Scientist: A phenylalanine on a strand of our target, a DUF4377 domain-containing protein from Calidithermus terrae, faces the sheet of an 87-residue minibinder.

The target is: MLSVEPETRPCPGEAQRRCLALEDLTPGGWGRFALPEIAGFAFEPGYRYTLQVAVEGGSTPQTARLRLLEVVSQKWLGPVPEGIVLEVAPTLENCPGTASRECLMIRDVRGEAKGPWRPFSGTIEGFSFEEGYLYRIVVSFERQPDPRAATSLRYRMLRLLEKMPVVR

The starting binder, our first reference, is: GKYFEIIYLTLYTFESLYEIIEEQFPDEYEEIVELLEEKKEKEYEPGESFEVLVESEKIDIVIEVYYVKDSDGPPYYDFIIYIFYNQ

Backbone model:
Amino acid sequence: MLSVEPETRPCPGEAQRRCLALEDLTPGGWGRFALPEIAGFAFEPGYRYTLQVAVEGGSTPQTARLRLLEVVSQKWLGPVPEGIVLEVAPTLENCPGTASRECLMIRDVRGEAKGPWRPFSGTIEGFSFEEGYLYRIVVSFERQPDPRAATSLRYRMLRLLEKMPVVR
Amino acid sequence: GKYFEIIYLTLYTFESLYEIIEEQFPDEYEEIVELLEEKKEKEYEPGESFEVLVESEKIDIVIEVYYVKDSDGPPYYDFIIYIFYNQ
Repeated sequence: MLSVEPETRPCPGEAQRRCLALEDLTPGGWGRFALPEIAGFAFEPGYRYTLQVAVEGGSTPQTARLRLLEVVSQKWLGPVPEGIVLEVAPTLENCPGTASRECLMIRDVRGEAKGPWRPFSGTIEGFSFEEGYLYRIVVSFERQPDPRAATSLRYRMLRLLEKMPVVR
Repeated sequence: GKYFEIIYLTLYTFESLYEIIEEQFPDEYEEIVELLEEKKEKEYEPGESFEVLVESEKIDIVIEVYYVKDSDGPPYYDFIIYIFYNQ
């Protein structure tokens, strides 16, 4: 389990090269170290990540070759764009009037207040749902141009603020 | 410039909503009330929602209606009003 800092730093011994700033969260592990990349991991500055990785080669922090297994958590530490904050529940539920578990469960977050959980059968452009995580996102709204759509609104994610695993 | 605005209202009755809509959106008021009265005839379960859409020369209005029934208090409605300004 690795923590990734939101900013890269110069690679050890190669000041012109940028490295991920990493911490091995395993007690007695590698501690803090830096690598230019982790295979399969798309780093975006501004996030603190927690990753699960496989070691594919190298026995030291300086020589390690790592592959992403899972982005376990992700938190945006940069500027929050103007928009509406939604939480997305970690499990799908039945859409109203059906037995099909296809609806996201969302709620509005307004400062310290949170609205009720509500089923949502549409799509949120730019958002990819994975079961088992509580999400917090910033969205904007547009009129839905397709007259055949079930809703008058189109949701678009402006920023993923947080992806948190539900405790196991 | 603004593309849209959102108004959140927590109210016990539709009549309270209608007073606010009449004051703030007088041109759209009659159509909003007509659509809401039609939709509210159906009995809804807690957590169910519905929406109405009103389009006018100046604005498009979407109103989402959520029934909230909490065991600790009287039932109420959450209304979310989306206002899109026509350019």

What surrounds that phenylalanine?

Colleague: Every structure and binding change here is computed, not measured. The residue is target F141, covered by binder F4, I6, Y82 and F84, the last two also meeting target L153. Nearby, target R143 forms salt bridges with binder E55 and D60, and target R118 pairs with binder E64 and Y66.

Scientist: Say the candidate E48D/V62L/V68G/D78E impairs recognition of the target. True?

Colleague: True, by prediction. In the reference, binder V62 on strand 3 rests against target S152 and L153, and D78 against target P116, while E48 and V68 only graze prolines. The candidate has no reliable placement, so the responsible substitution is unclear.

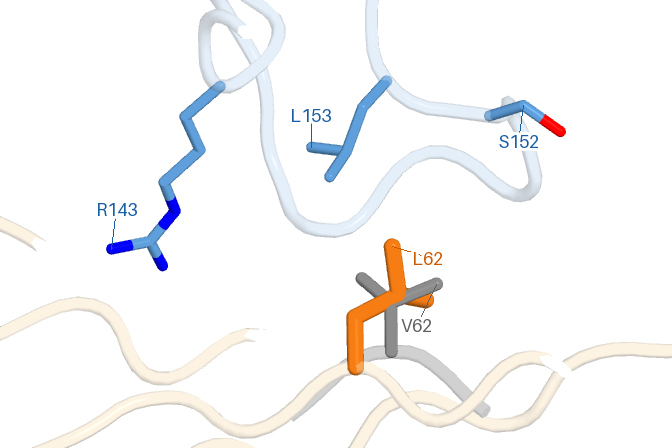
V62L near target R143, S152 and L153, with the old side chain gray, the new one orange and target residues blue. Throughout, dashed lines are the polar contacts of just the one model drawn; the text counts only contacts that most of the models share.

Scientist: Would E48M/E55P/D60M/Y66F help or hurt the interaction?

Colleague: Hurt, the prediction says, and no convincing complex emerges. The binder gives up the carboxylates paired with target R143 and the hydroxyl of Y66, which hydrogen-bonds to target R118. Proline may also distort strand 2. Any of these could matter.

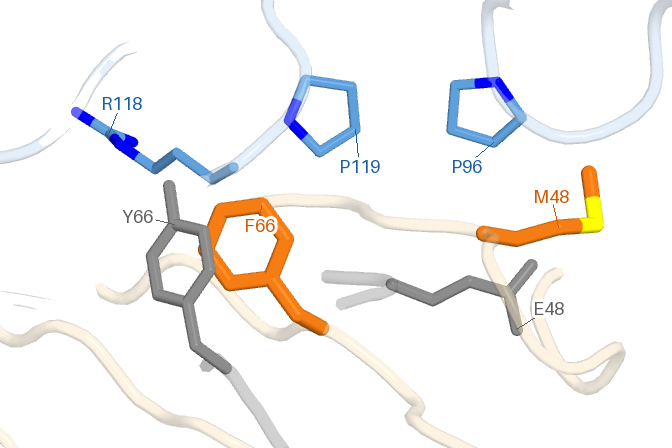
Y66F and E48M with target P96, R118 and P119.

Scientist: Is the Y82K variant a weaker or stronger partner?

Colleague: Much weaker, as modelled, with no dependable pose. Binder Y82 on strand 4 lies against target F141 and L153. Lysine probably fares badly because burying a charge between nonpolar side chains is costly.

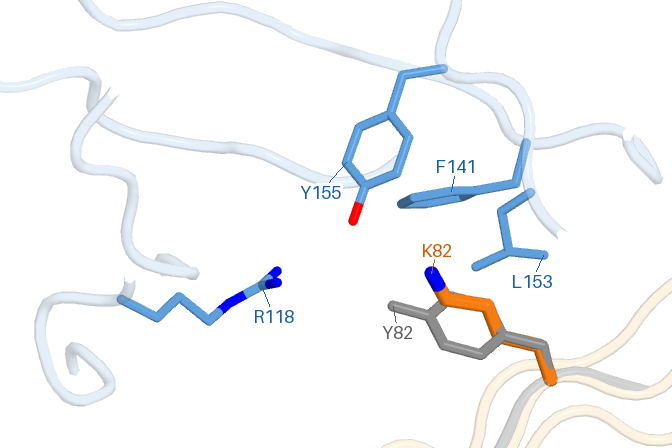
Y82K laid onto the reference pose, with target R118, F141, L153 and Y155.

Scientist: E48P/E55R would impair recognition. True?

Colleague: True, and the predicted loss is large. The complex is uncertain, but arginine replaces the binder's salt bridge partner for target R143 with a like charge. Proline at 48 could separately disturb strand 2, since it lacks a backbone hydrogen-bond donor.

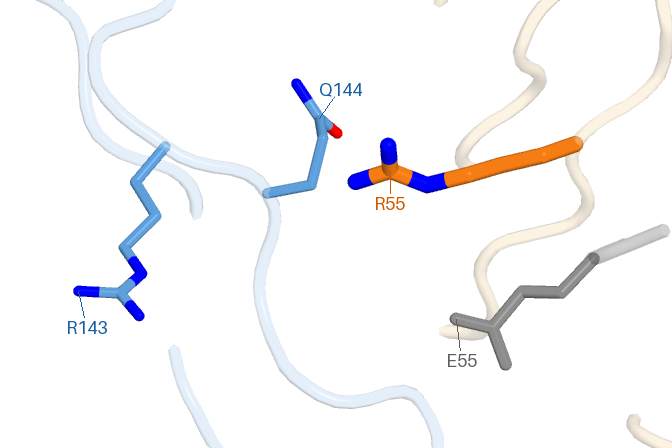
E55R with target R143 and Q144.

Scientist: Does Y8W/L53H/V62M/F84L help or hurt?

Colleague: It is expected to hurt. It alters packing across the site: binder Y8 on target D108 and R110, L53 on target R143, V62 on target S152 and L153, and F84 on target F141 through R143 and L153. Without a trustworthy pose, these effects can't be separated.

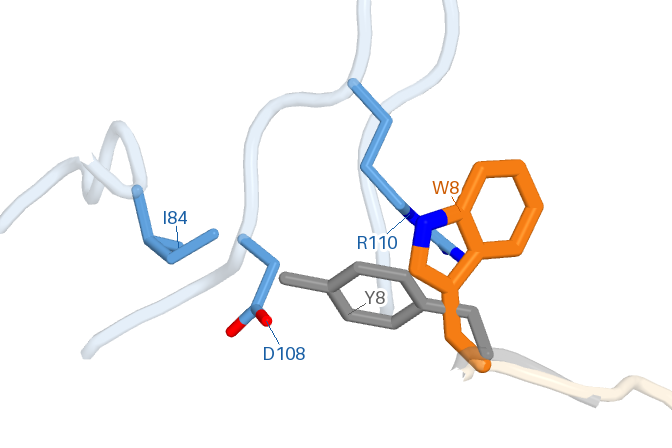
Y8W laid onto the reference pose, with target I84, D108 and R110.

Scientist: Is F4Y/T10D a weaker or stronger partner?

Colleague: Far stronger in the prediction, so it becomes the reference. On strand 1, Y4 covers target S140 and F141 as phenylalanine does, and loop position 10 makes no lasting contact either way. Binder E51 adds packing against target S152, but that hardly explains so large a gain, and neither substitution can be credited alone.

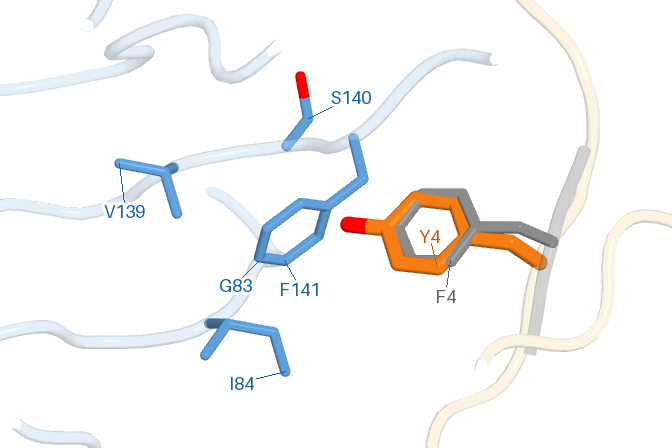
F4Y with target G83, I84, V139, S140 and F141.

Scientist: Suppose Y8W/Y76W impairs recognition. Is that so?

Colleague: Yes, computed recognition drops. W8 keeps tyrosine's packing against target D108 and R110, while position 76 on strand 4 loses a faint touch on target P116. Such small differences leave the drop unexplained.

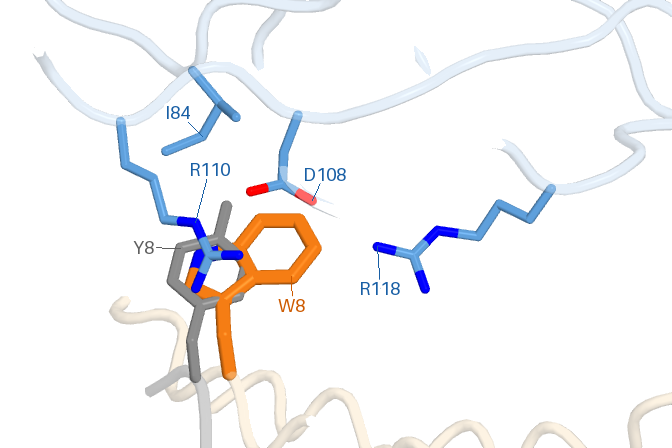
Y8W with target I84, D108, R110 and R118.

Scientist: Would V68S/F84I help or hurt?

Colleague: Hurt badly, by prediction, leaving no credible placement. In the reference, binder V68 leans on target P116, and F84 on strand 4 spans target F141, E142, R143 and L153. Isoleucine may not cover what a flat ring does, and serine offers less nonpolar surface than valine.

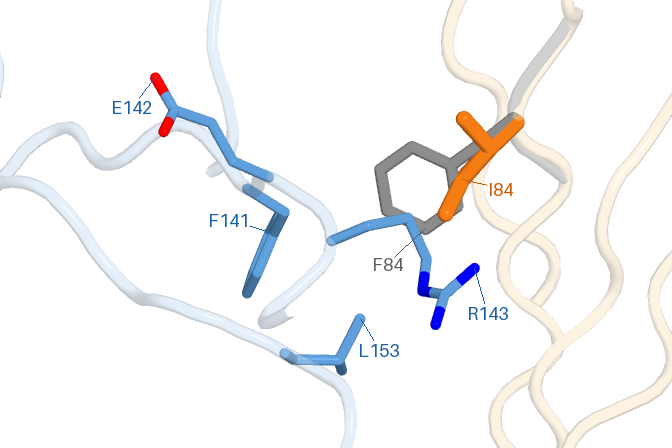
F84I laid onto the reference pose, with target F141, E142, R143 and L153.

Scientist: Is Y3I/Y4I weaker or stronger?

Colleague: Weaker, as modelled. Loop position 3 has no stable contact before or after. I4 keeps target F141 but loses S140, and binder V62 slips off target S152. A ring at 4 plausibly reaches further along the target's strand.

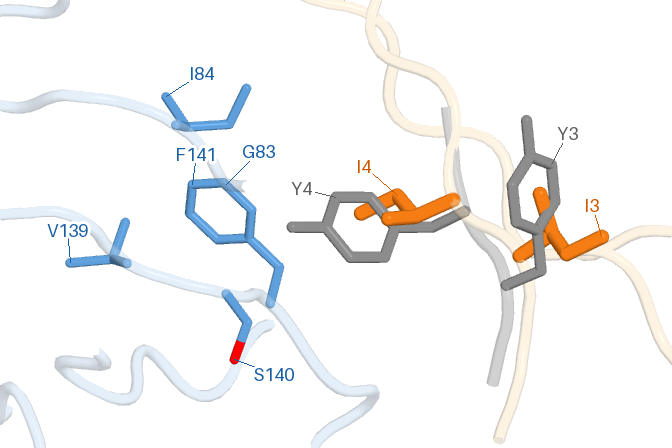
Y4I and Y3I with target G83, I84, V139, S140 and F141.

Scientist: Y8N/G47R/I80R/F84Y would impair recognition. True?

Colleague: True in the prediction, despite new contacts. N8 leaves target D108 but gains a backbone hydrogen bond with target R110, and R47 meets target P119. R80 forms a salt bridge with target D108, though close to the like charge of target R118. Y84 merely brushes target R143, and losing phenylalanine's broad packing may outweigh the gains.

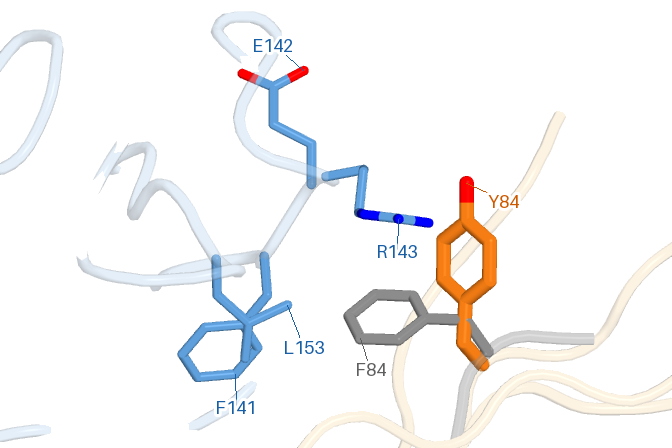
F84Y with target F141, E142, R143 and L153.

Scientist: Will V68F/Y82T help or hurt?

Colleague: It is predicted to hurt greatly. F68 loses valine's contact with target P116, and T82 keeps target L153 but lets go of F141. A new salt bridge from binder D10 to target R110 apparently can't compensate.

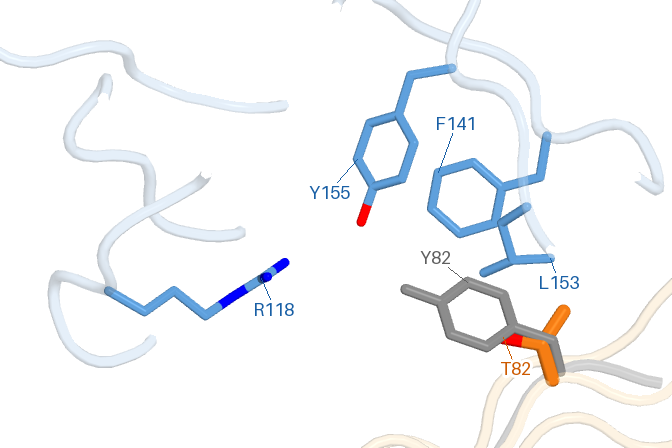
Y82T with target R118, F141, L153 and Y155.

Scientist: Does I6V make a weaker or stronger partner?

Colleague: Stronger, as computed, and it joins the reference. Both side chains reach from strand 1 to target I84 and F141. Valine, one carbon smaller, may fit more comfortably, but the contacts themselves show no reason.

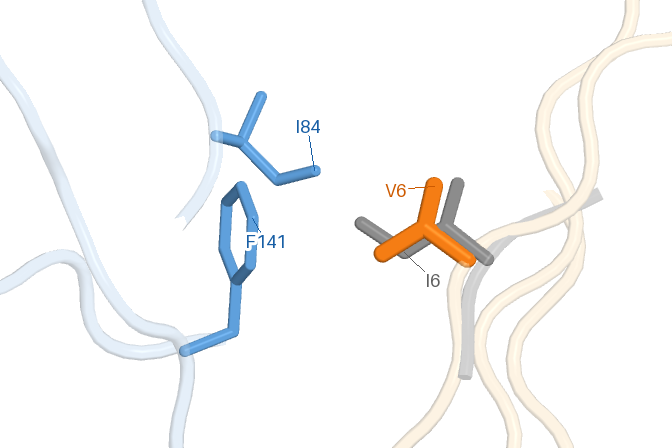
I6V with target I84 and F141.

Scientist: Is it true that E51M/V68L impairs recognition?

Colleague: Yes, severely, in the prediction. Binder E51 on strand 2 hydrogen-bonds to the side chain and backbone of target S152, which methionine's side chain can't reproduce. The binder sits differently, with M51 against target F141 and L153 through Y155, and L68 on target P96 instead of P116. New backbone hydrogen bonds with target T151 and S152 don't appear to rescue it.

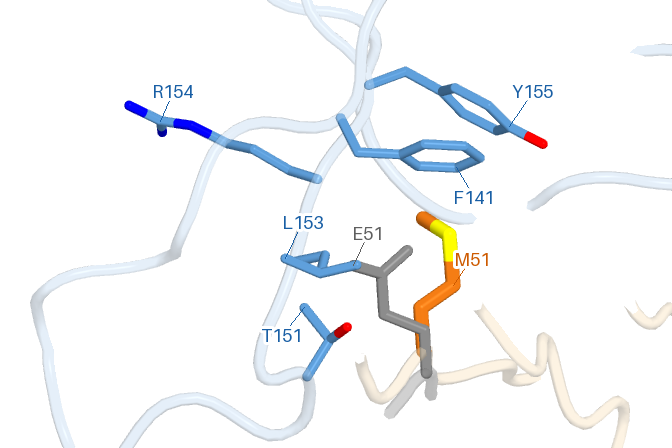
E51M with the old binder laid onto the new pose, showing target F141, T151, L153, R154 and Y155.

Scientist: Would E51D/Y66I/Y76V/F84Y help or hurt?

Colleague: Hurt considerably, as modelled, with no settled pose. The shorter aspartate may not reach target S152, isoleucine can't hydrogen-bond to target R118 as Y66 does, and Y84 brings a hydroxyl to largely nonpolar packing. Y76 has little contact to lose.

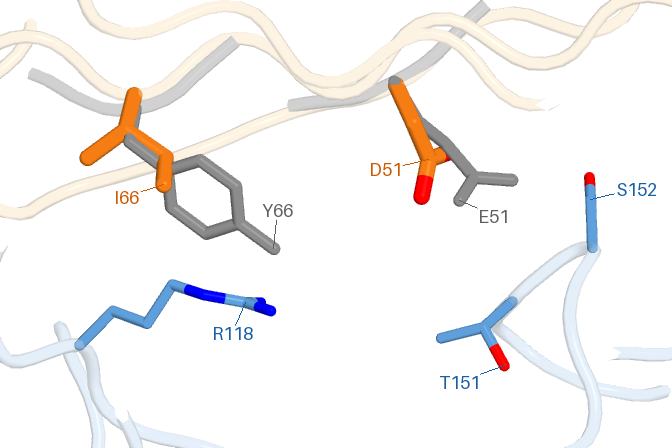
E51D and Y66I laid onto the reference pose, with target R118, T151 and S152.

Scientist: Is K2E/E48D/I80Q/Y82V weaker or stronger?

Colleague: Stronger by prediction, and all four substitutions enter the reference. Unlike lysine, loop residue E2 engages target E142 and R143, hydrogen-bonding to the latter's backbone. On strand 4, where I80 only skims the target, Q80 hydrogen-bonds to D108 and lies against F141. V82 retains target F141 and L153, so a ring seems dispensable there in this setting, and D48 stays marginal. Binder E51 and E64 gain hydrogen bonds to target T151, and Y12 replaces Y8 against target R110. No single substitution can claim the gain.

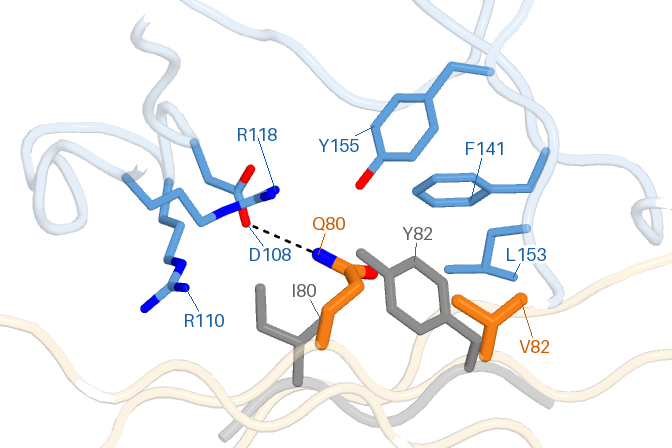
Y82V and I80Q with target D108, R110, R118, F141, L153 and Y155.

Scientist: G47V/D60S/Y66Q/V82W would impair recognition. True?

Colleague: True, predicted recognition falls steeply, and the placement is unreliable. The binder loses D60's charge beside target R143 and Y66's ring against target R118, while tryptophan may be too bulky beside target F141 and L153. G47 makes only glancing contact in the reference.

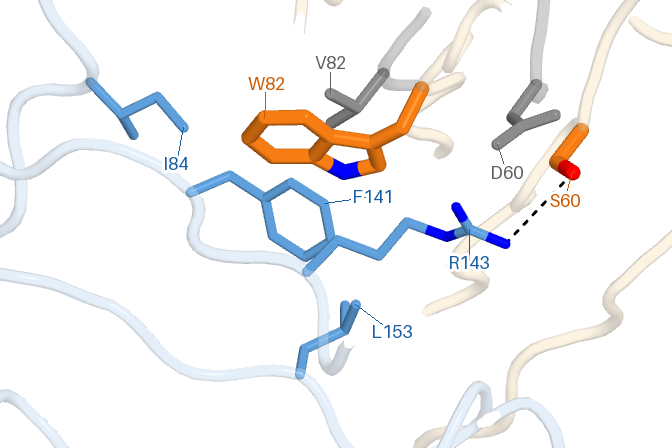
V82W and D60S with target I84, F141, R143 and L153.

Scientist: Which design comes out best overall?

Colleague: The one carrying K2E/F4Y/I6V/T10D/E48D/I80Q/Y82V. It is predicted to be a far better partner than the start, with a confidently modelled interface.

Its sequence is: GEYYEVIYLDLYTFESLYEIIEEQFPDEYEEIVELLEEKKEKEYEPGDSFEVLVESEKIDIVIEVYYVKDSDGPPYYDFQIVIFYNQ

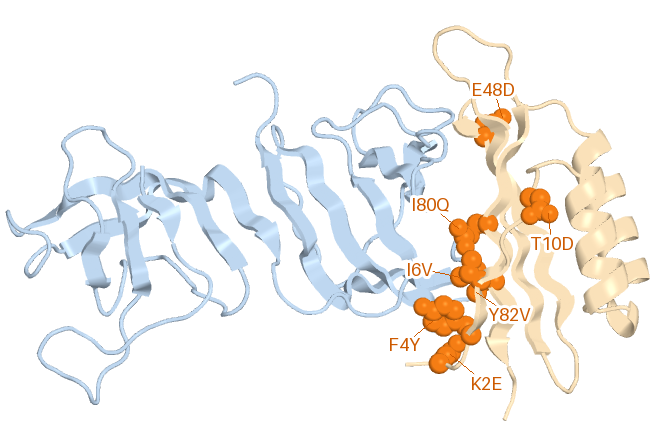
The final complex, with the target pale blue, the binder pale orange and side chains that differ from the start as orange spheres.

Scientist: So what does this target want from a binder?

Colleague: The predictions favor a fitted, largely nonpolar cover over target I84, F141 and L153: an aromatic ring at binder position 4, valine at 6 and 82, and phenylalanine at 84. Around it they favor polar partners: binder E55, D60 and E2 for target R143, binder E51 and E64 for the target's T151 and S152 loop, Y66 for target R118, Q80 for target D108, and D78 for target R110. Binder V68 supplies a small nonpolar contact with target P116.

They disfavor lysine at 82, and every candidate replacing E51, E55, D60, Y66, V68 or F84 fares worse. Only Y82K and I6V are isolated substitutions, so the other preferences are inferences. With that caution, avoid prolines in strand 2, positive charges beside the target's arginines, and new contacts that come at the cost of packing on target F141.